The starting design was an 84-residue minibinder that laid two helices against its target, a pyridoxamine 5'-phosphate oxidase N-terminal domain-containing protein from Gammaproteobacteria. All structures and binding effects described here were computed, not measured.

Target sequence: MSEAVTTPAVSWGALMEAEPQIAAFGHERLDGRLAYLATIASSGWPRIHPVTTIIAEQRCCVFADAESAKVSHLARSPQCSLHSSLPDSSGSSGEFRIRARVEQLSDLKVRERIEAECNFRPSSKSLLYELLIVEAVMTRYRHGDPHHSRWRPV

Starting binder sequence: NDDEDEEEEEAEELLEELEDLIEIFQEMFKRLQELIEELMEAKNKGGVDEEEEERLARRIKKRMKFMAILLKFIIKVIKKLAKQ

Backbone model:
Amino acid sequence: MSEAVTTPAVSWGALMEAEPQIAAFGHERLDGRLAYLATIASSGWPRIHPVTTIIAEQRCCVFADAESAKVSHLARSPQCSLHSSLPDSSGSSGEFRIRARVEQLSDLKVRERIEAECNFRPSSKSLLYELLIVEAVMTRYRHGDPHHSRWRPV
Amino acid sequence: NDDEDEEEEEAEELLEELEDLIEIFQEMFKRLQELIEELMEAKNKGGVDEEEEERLARRIKKRMKFMAILLKFIIKVIKKLAKQ
């Protein structure tokens, strides 16, 4: 059995419950903001896609155009990584990233509730994915040095 | 004496955690103020987009609920520090 199938992956809500500090830091850098999603292309090479992240219904979510490359990549390999954008030019405000496994959310009522929390307007043709967290990393800078806080749902 | 060293290390870690939590709370509060300003601006334009006002109100409410959760955690850390 491959490691990817057995690796625990949990909701954003589980992260919030276990490590509210890490979840709050990530929320401020991801919710309603540009982030970079890394997927595995059919070639085996990584691809990076700008996405807008929404944290709603205790889930970390992204919308993806059904015809986009990232959808075909995720259908083949649901493993991904998501990295926050830098909120300022200095970089000193910190970084947030997760390793995740995606699940498509198809329930229209769940989608409606998630869309109600968006500060943007997702396309009706988009697919909605939840990113289930395998690992979360908060990077803060103290006196110019990076300090990493990691969490895994083991 | 080894017990004292462990208690000192734990207190230092709790202080760092508290500093982090306070900074994060301050970030959330600043963004809350910005959202409130956006809502007031939307209302001052005569309610041209009622859907946008409702979105802003929901976002403000969501943020306030999260800040309340974070504040409870900050209080827990302060109580642990007080026992050091």

On the binder's first helix, Glu16, Asp20 and Glu23 faced the target's Arg140 and Arg142, while Leu21 and Ile24 rested on a target helix. On the second, Phe66 and Phe73 covered the target surface around Met16, Pro20 and Ala24, and Arg55, Arg58 and Lys62 reached the target segment from Glu115 to Cys118.

The first mutant changed Glu13 to Gln on the first helix and Ile69 to Phe on the second. Neither original residue touched the target steadily. Its affinity was estimated to be higher than that of the starting design. Gln13 remained free, but Phe69 settled on the target's Met16 and Pro20, suggesting that the larger ring reached a nonpolar patch that isoleucine missed. This mutant became the parent sequence, the best design so far and the basis for further replacements.

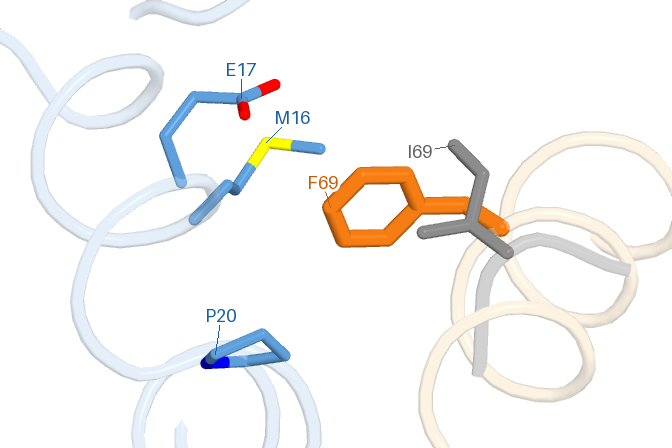
Ile69 to Phe beside target Met16, Glu17 and Pro20, with the old side chain gray, the new one orange and target residues blue. These views use one predicted model apiece and draw its polar contacts as dashes; the description keeps to bonds found in a majority of the models.

Next, Glu16 to Phe removed a salt bridge to target Arg142, and Ile24 to Val shortened a side chain lying on target Ala24 and Phe25. The pair was predicted to be neutral for binding and was not kept. Phe16 found no lasting partner, while Val24 retained both contacts, so the smaller branched residue apparently sufficed here.

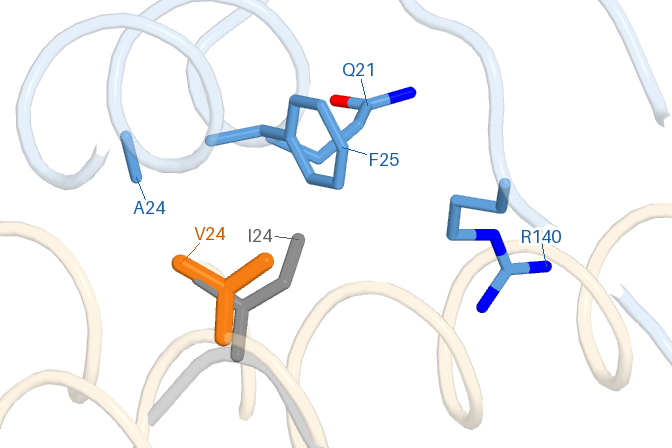
Ile24 to Val, with target Gln21, Ala24, Phe25 and Arg140.

Another mutant combined Ile24 to Tyr, Glu27 to Phe, Glu51 to Asp and Phe69 to Asp. Ile24 and Phe69 had supplied nonpolar packing, and the glutamates had paired with target Arg29 and Arg121, respectively. Predicted affinity fell far below that of the parent sequence, which was retained. No reliable binding arrangement emerged. Crowding at position 24 or a charge on the nonpolar patch at 69 could have been responsible.

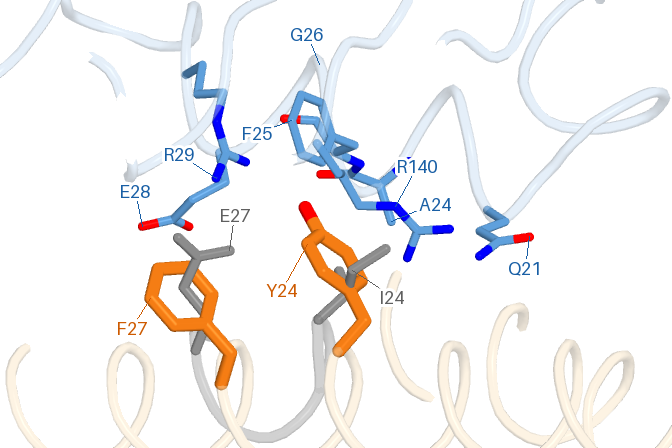
Ile24 to Tyr and Glu27 to Phe, near target Ala24, Phe25, Glu28 and Arg29.

Glu17, which grazed target Gln21, was then changed to Asp, and Phe73, which lay on target Pro20, to Gln. The computed effect on binding was neutral, and the parent sequence stood. Both new residues kept their predecessors' contacts, suggesting that position 73 did not strictly need a ring.

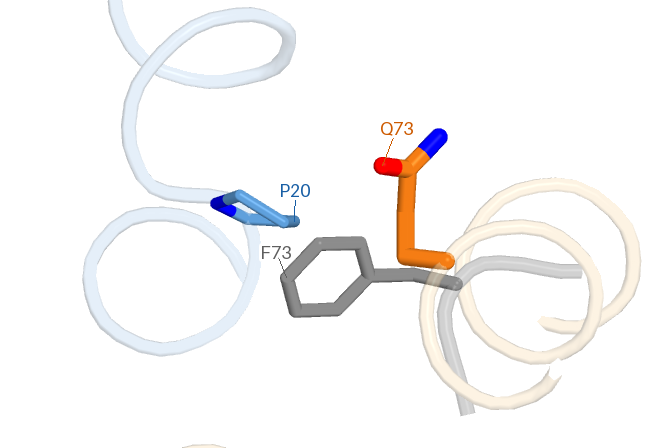
Phe73 to Gln, with target Pro20.

Glu12 to Asp, Glu16 to Phe and Glu51 to Asp were tried together. Glu12 had no regular partner, whereas Glu16 and Glu51 formed salt bridges with target Arg142 and Arg121. When this mutant was modeled, the stability of the complex was essentially unaffected, and it was set aside. Phe16 leaned on target Arg142 and neither aspartate engaged the target. The two salt bridges may have been worth little, as is common for exposed ion pairs.

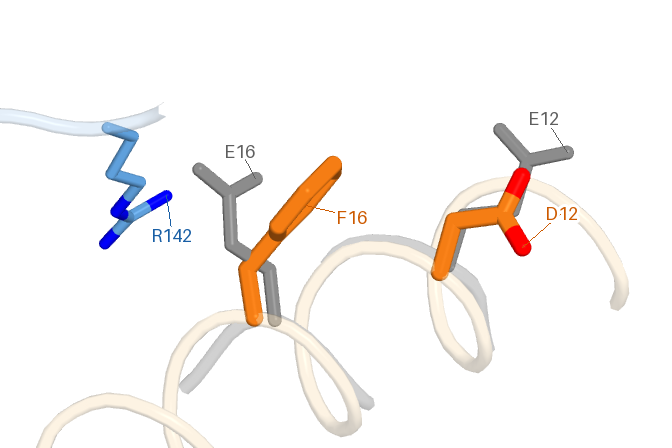
Glu16 to Phe and Glu12 to Asp, with target Arg142.

Glu12 to Asp and Glu51 to Asp were next joined by Arg58 to Ser, replacing a hydrogen bond donor to the backbone of target Ala116. Affinity was estimated to be close to that of the parent sequence, which stayed in place. Ser58 only brushed target Ala116 and Glu117, and Asp51 hardly reached target Arg121, so the longer side chains seemed dispensable.

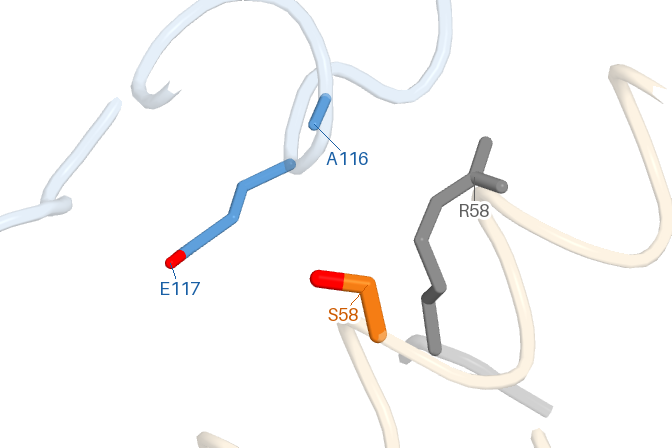
Arg58 to Ser, with target Ala116 and Glu117.

The following mutant carried Glu17 to Asp, Glu51 to Asp and Lys62 to Glu. Lys62, on the second helix, had formed salt bridges with target Asp31 and Glu117 and a hydrogen bond to the backbone of target Ile55. The set was predicted to benefit binding and became the parent sequence. Glu62 now sat near the like charge of target Glu117, Asp51 had no salt bridge, and the binder's Arg59 gained packing against target Glu117. These contacts did not readily explain the gain. The other two replacements had appeared in neutral mutants, which pointed to Glu62 without isolating it.

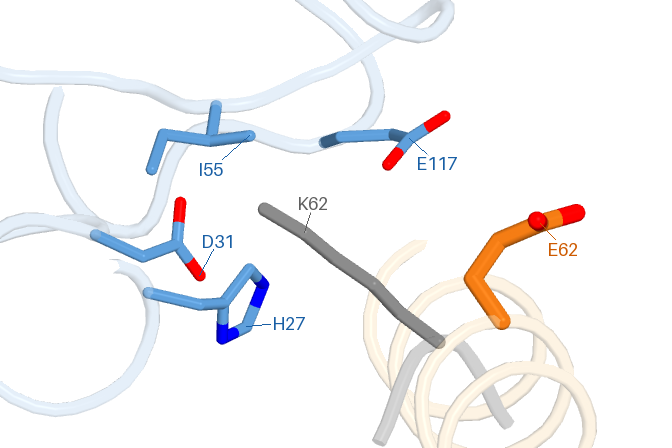
Lys62 to Glu, with target His27, Asp31, Ile55 and Glu117.

Asp20 to Leu, Arg55 to Val and Arg58 to Asn altered both helices. Asp20 had bonded to target Gln21, Arg140 and Arg142, Arg55 to the backbone of target Cys118, and Arg58 had rested on target Ala116 and Glu117. Predicted affinity decreased, and the mutant was dropped. Leu20 lay against target Gln21, Met138 and Arg140, Val55 made only glancing contacts, and Asn58 bonded to the backbone of target Ala116. The new contacts probably failed to repay the lost polar ones.

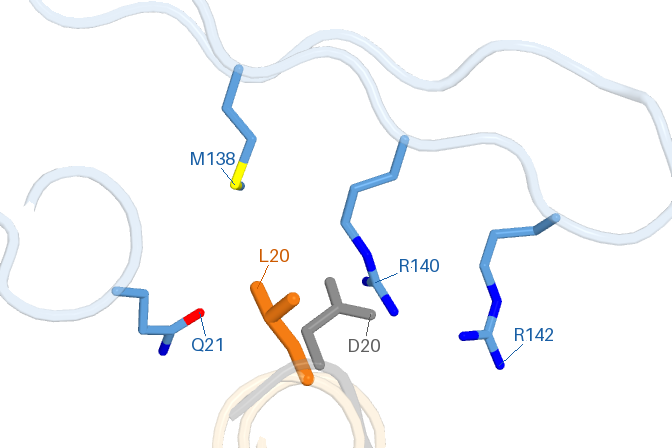
Asp20 to Leu, with target Gln21, Met138, Arg140 and Arg142.

On the second helix, Arg59 to Asn accompanied Phe66 to Tyr and Phe69 to Lys. Arg59 had touched target Glu117 and Asn119, and the rings together had covered target Met16, Pro20, Ala24 and His27. The computed effect on binding was detrimental, so none was kept. Yet Asn59 bonded to target Glu117, Tyr66 to target Trp12, and Lys69 paired with target Glu17. Stripping water from polar groups on a largely nonpolar patch may have cost more than these bonds returned.

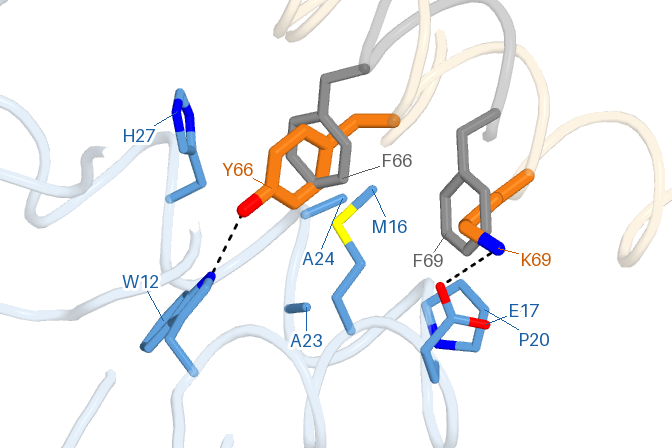
Phe66 to Tyr and Phe69 to Lys, near target Trp12, Met16, Glu17, Pro20 and His27.

Glu19 to Ala, Arg55 to Glu and Leu70 to Phe came next. Glu19 had paired with target Arg142, Arg55 had held the target backbone at Cys118, and Leu70 had lain on target Pro20 and Ala24. In the model the complex was greatly destabilized, and the mutant was discarded. Phe70 kept the leucine's partners, but Ala19 lost contact and Glu55 merely skimmed the target. Glutamate cannot donate arginine's hydrogen bond, a plausible part of the loss.

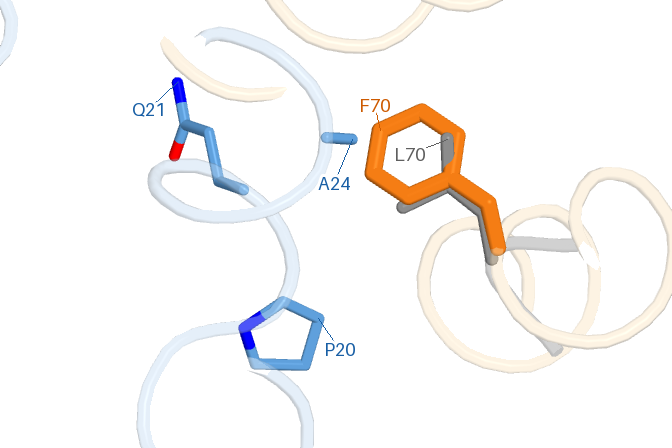
Leu70 to Phe, with target Pro20, Gln21 and Ala24.

Asp20 to Leu was then paired with Arg63 to Tyr. Asp20 had bridged target Arg140 and Arg142, and Arg63 had paired with target Glu28. Affinity was estimated to be far lower than that of the parent sequence, which was retained. The binder could not be placed with confidence, perhaps because both helices had given up salt bridges at once.

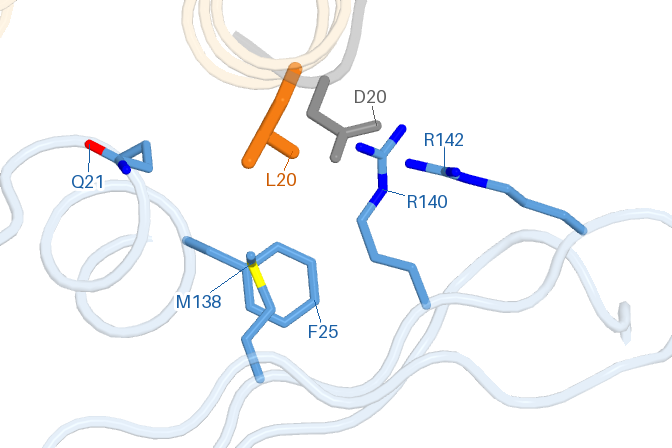
Asp20 to Leu, with target Gln21, Phe25, Met138, Arg140 and Arg142.

Asp20 to Arg, Glu27 to Lys and Arg31 to Gln changed the charges along the first helix. The two acids had paired with target arginines, while Arg31 had stood near target Arg33. The combination was predicted to be severely detrimental to binding and was rejected. There was no dependable structure to inspect, but positive charges facing target Arg29, Arg140 and Arg142 would be expected to repel them.

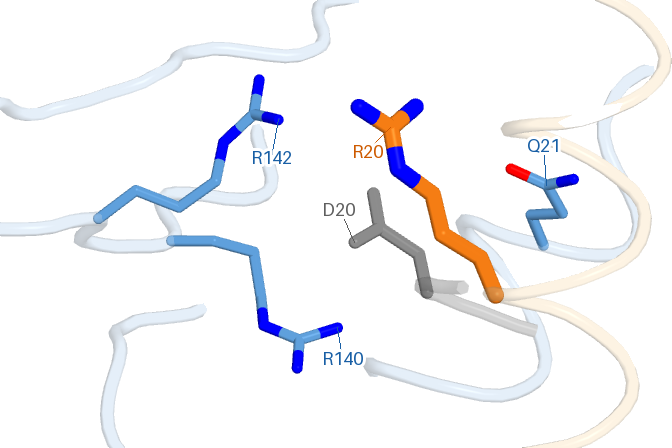
Asp20 to Arg, with target Gln21, Arg140 and Arg142.

Glu12 to Asp and Glu16 to Phe were revisited in the current parent sequence, where neither glutamate held a steady contact. Predicted affinity increased, and both were carried forward. Asp12 stayed free, while Phe16 spread across target Arg140, Arg142 and His147. Aromatic rings pack well against the flat ends of arginines, and this broader contact may explain why a replacement seen earlier in neutral mutants now accompanied a gain. A replacement's value can depend on the surrounding sequence.

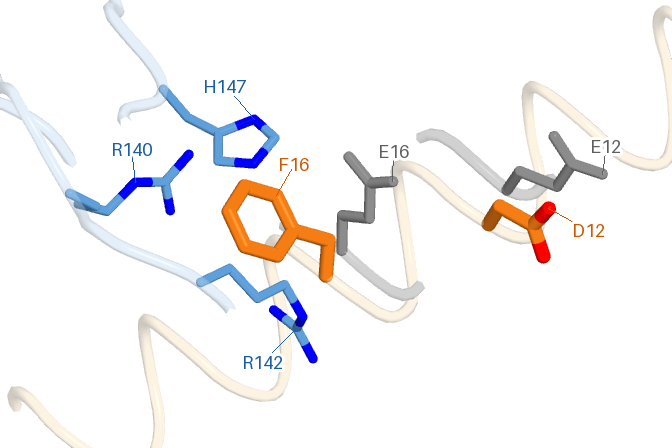
Glu16 to Phe and Glu12 to Asp, with target Arg140, Arg142 and His147.

Glu62 to Lys was combined with Lys65 to Arg and Phe73 to Gln. Glu62 had lain against target Glu117, Lys65 had been free, and Phe73 had covered target Pro20. The computed effect on binding was strongly detrimental, and the parent sequence stood. Lys62 regained its salt bridges, Arg65 paired with target Glu117, and Gln73 stayed on target Pro20. These local contacts did not account for the loss, although Phe16 also slipped off target Arg140 and His147.

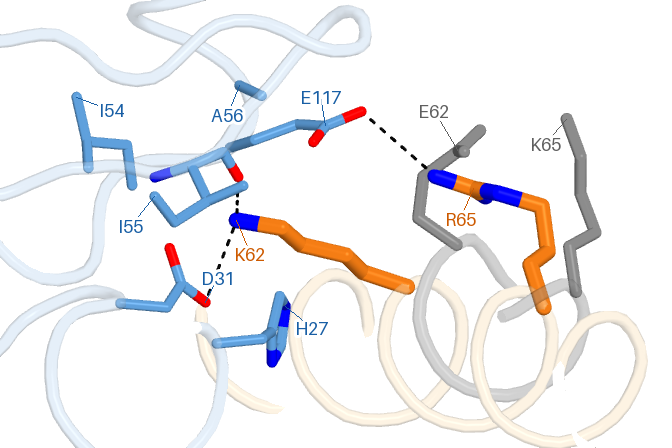
Glu62 to Lys and Lys65 to Arg, near target Asp31, Ile55 and Glu117.

Asp3 to Thr and Asp5 to Glu, both outside the interface, accompanied Glu27 to Asn, which removed a salt bridge to target Arg29. When these were modeled, the complex was about as stable as before, and they were not adopted. Asn27 formed a hydrogen bond with target Glu28, which lost its contacts with the binder's Met28 and Arg63, apparently an even exchange.

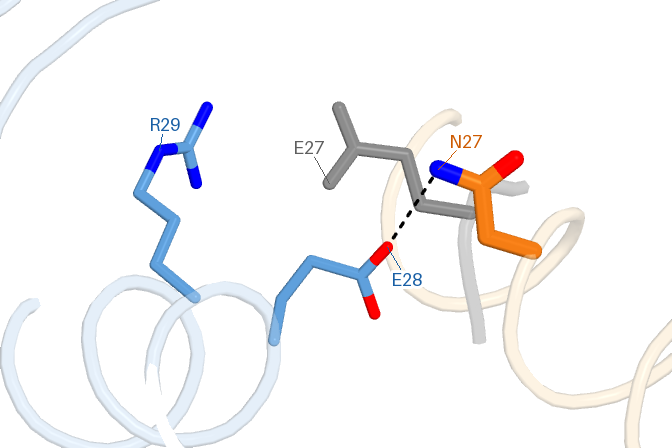
Glu27 to Asn, with target Glu28 and Arg29.

Another mutant joined Asp17 to Asn, Glu52 to Ala, Arg55 to Gln and Arg63 to Lys. Asp17 had paired with target Arg140, Arg55 had engaged target Ala116 and Cys118, and Arg63 had paired with target Glu28; Glu52 had no partner. Affinity was estimated to be far below that of the parent sequence, which was kept. Lys63 preserved its salt bridge, but Asn17 and Gln55 scarcely reached the target, making them the likelier causes.

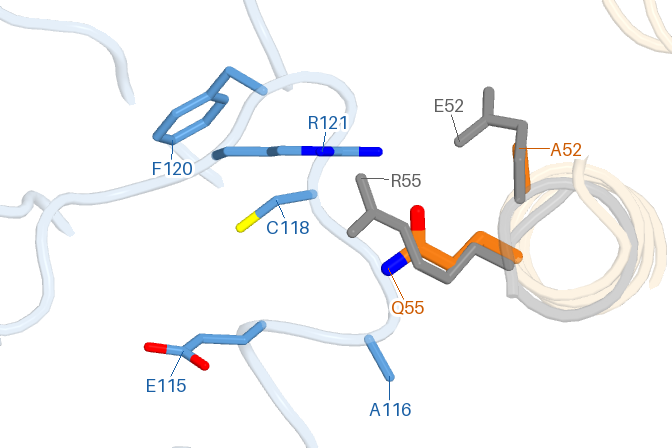
Arg55 to Gln and Glu52 to Ala, near target Glu115, Ala116, Cys118 and Arg121.

Glu27 to Asn returned alongside Met28 to Ser, Val48 to Lys and Arg58 to Ser. Glu27 had paired with target Arg29, Met28 had rested on target Glu28, and Arg58 had bridged target Glu57 and Glu117; Val48 lay free in the loop. The set was predicted to be beneficial for binding and became the parent sequence. Asn27 bonded to target Glu28 and Ser58 to target Glu117, while Ser28 and Lys48 made no lasting contact. The binder's Arg31 gained a salt bridge to target Asp31. Shorter interface side chains may have let the helices settle better, but no single replacement could be credited.

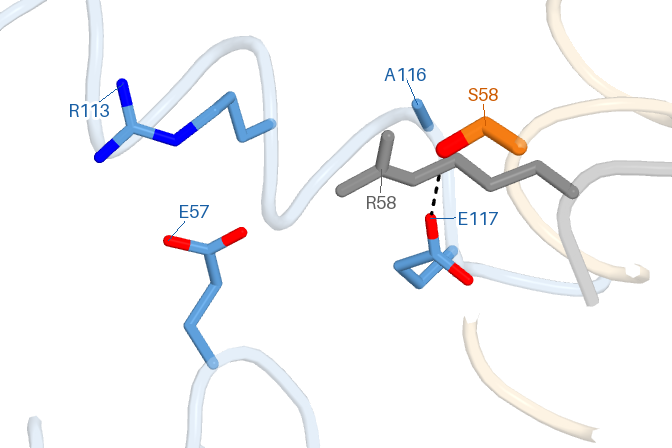
Arg58 to Ser, with target Glu57, Arg113, Ala116 and Glu117.

Ile24 to Val was then tried with Glu62 to Lys. Ile24 had packed against target Ala24 and Glu28, and Glu62 against target Glu117. Predicted affinity decreased, and neither was kept. Val24 no longer reached target Ala24. Lys62 paired with target Asp31, but the binder's Arg31 lost that partner and Ser58 lost its hydrogen bond, so the lysine may have displaced interactions as it added its own.

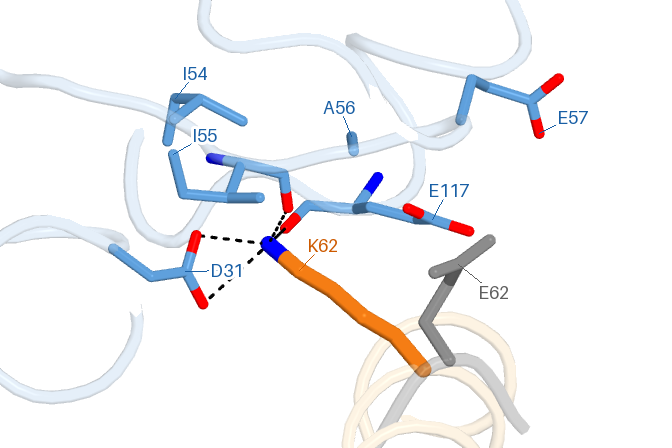
Glu62 to Lys, near target Asp31, Ile55, Glu57 and Glu117.

Glu62 to Lys was also combined with Arg63 to Tyr, replacing an arginine that by now paired with target Asp31. The computed effect on binding was neutral, leaving the parent sequence unchanged. Tyr63 only grazed target Asp31, while Lys62 paired with it and bonded to the target backbone at Ile55 and Glu117. Lysine may have been better tolerated once the neighboring positive charge was gone.

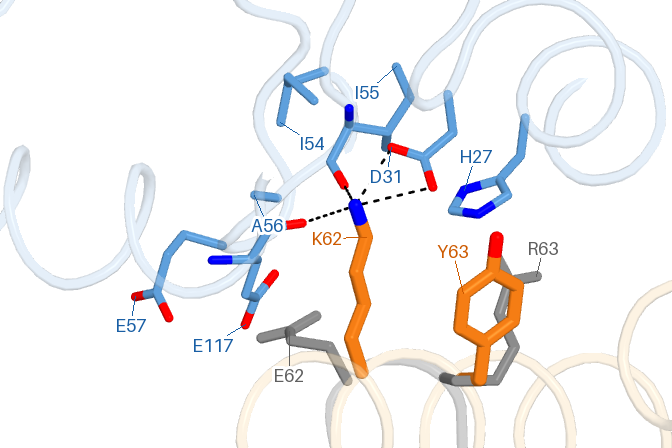
Glu62 to Lys and Arg63 to Tyr, near target His27, Asp31, Ile55 and Glu117.

The best design overall was therefore this parent sequence, which had acquired Asp12, Gln13, Phe16, Asp17, Asn27, Ser28, Lys48, Asp51, Ser58, Glu62 and Phe69. It was predicted to bind far better than the starting design, through a confidently modeled interface.

Final binder sequence: NDDEDEEEEEADQLLFDLEDLIEIFQNSFKRLQELIEELMEAKNKGGKDEDEEERLASRIKERMKFMAFLLKFIIKVIKKLAKQ

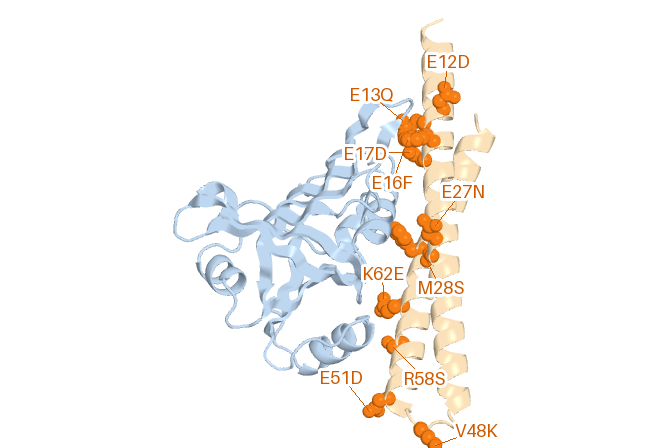
The whole final complex, with the target pale blue, the binder pale orange and side chains that differ from the start as orange spheres.

For this target, the predictions favored nonpolar packing flanked by well-placed polar groups. Phenylalanines at binder positions 66 and 69 covered the target's Met16, Pro20, Ala24 and His27, supported by the binder's Ile24 and Phe73. The target's Arg140 and Arg142 were best met by a ring at binder position 16 and acids at 17 and 20. Arginine at 55 held the target backbone at Cys118, and short polar residues at 27 and 58 suited the target's Glu28 and Glu117.

The predictions disfavored every mutant that replaced Asp20 or Arg55 or put a charge at 69, although those changes always came with others. They also generally preferred glutamate to lysine at binder position 62 while Arg63 was present, despite the lysine's salt bridges. Extra polar contacts alone were a poor guide to predicted affinity.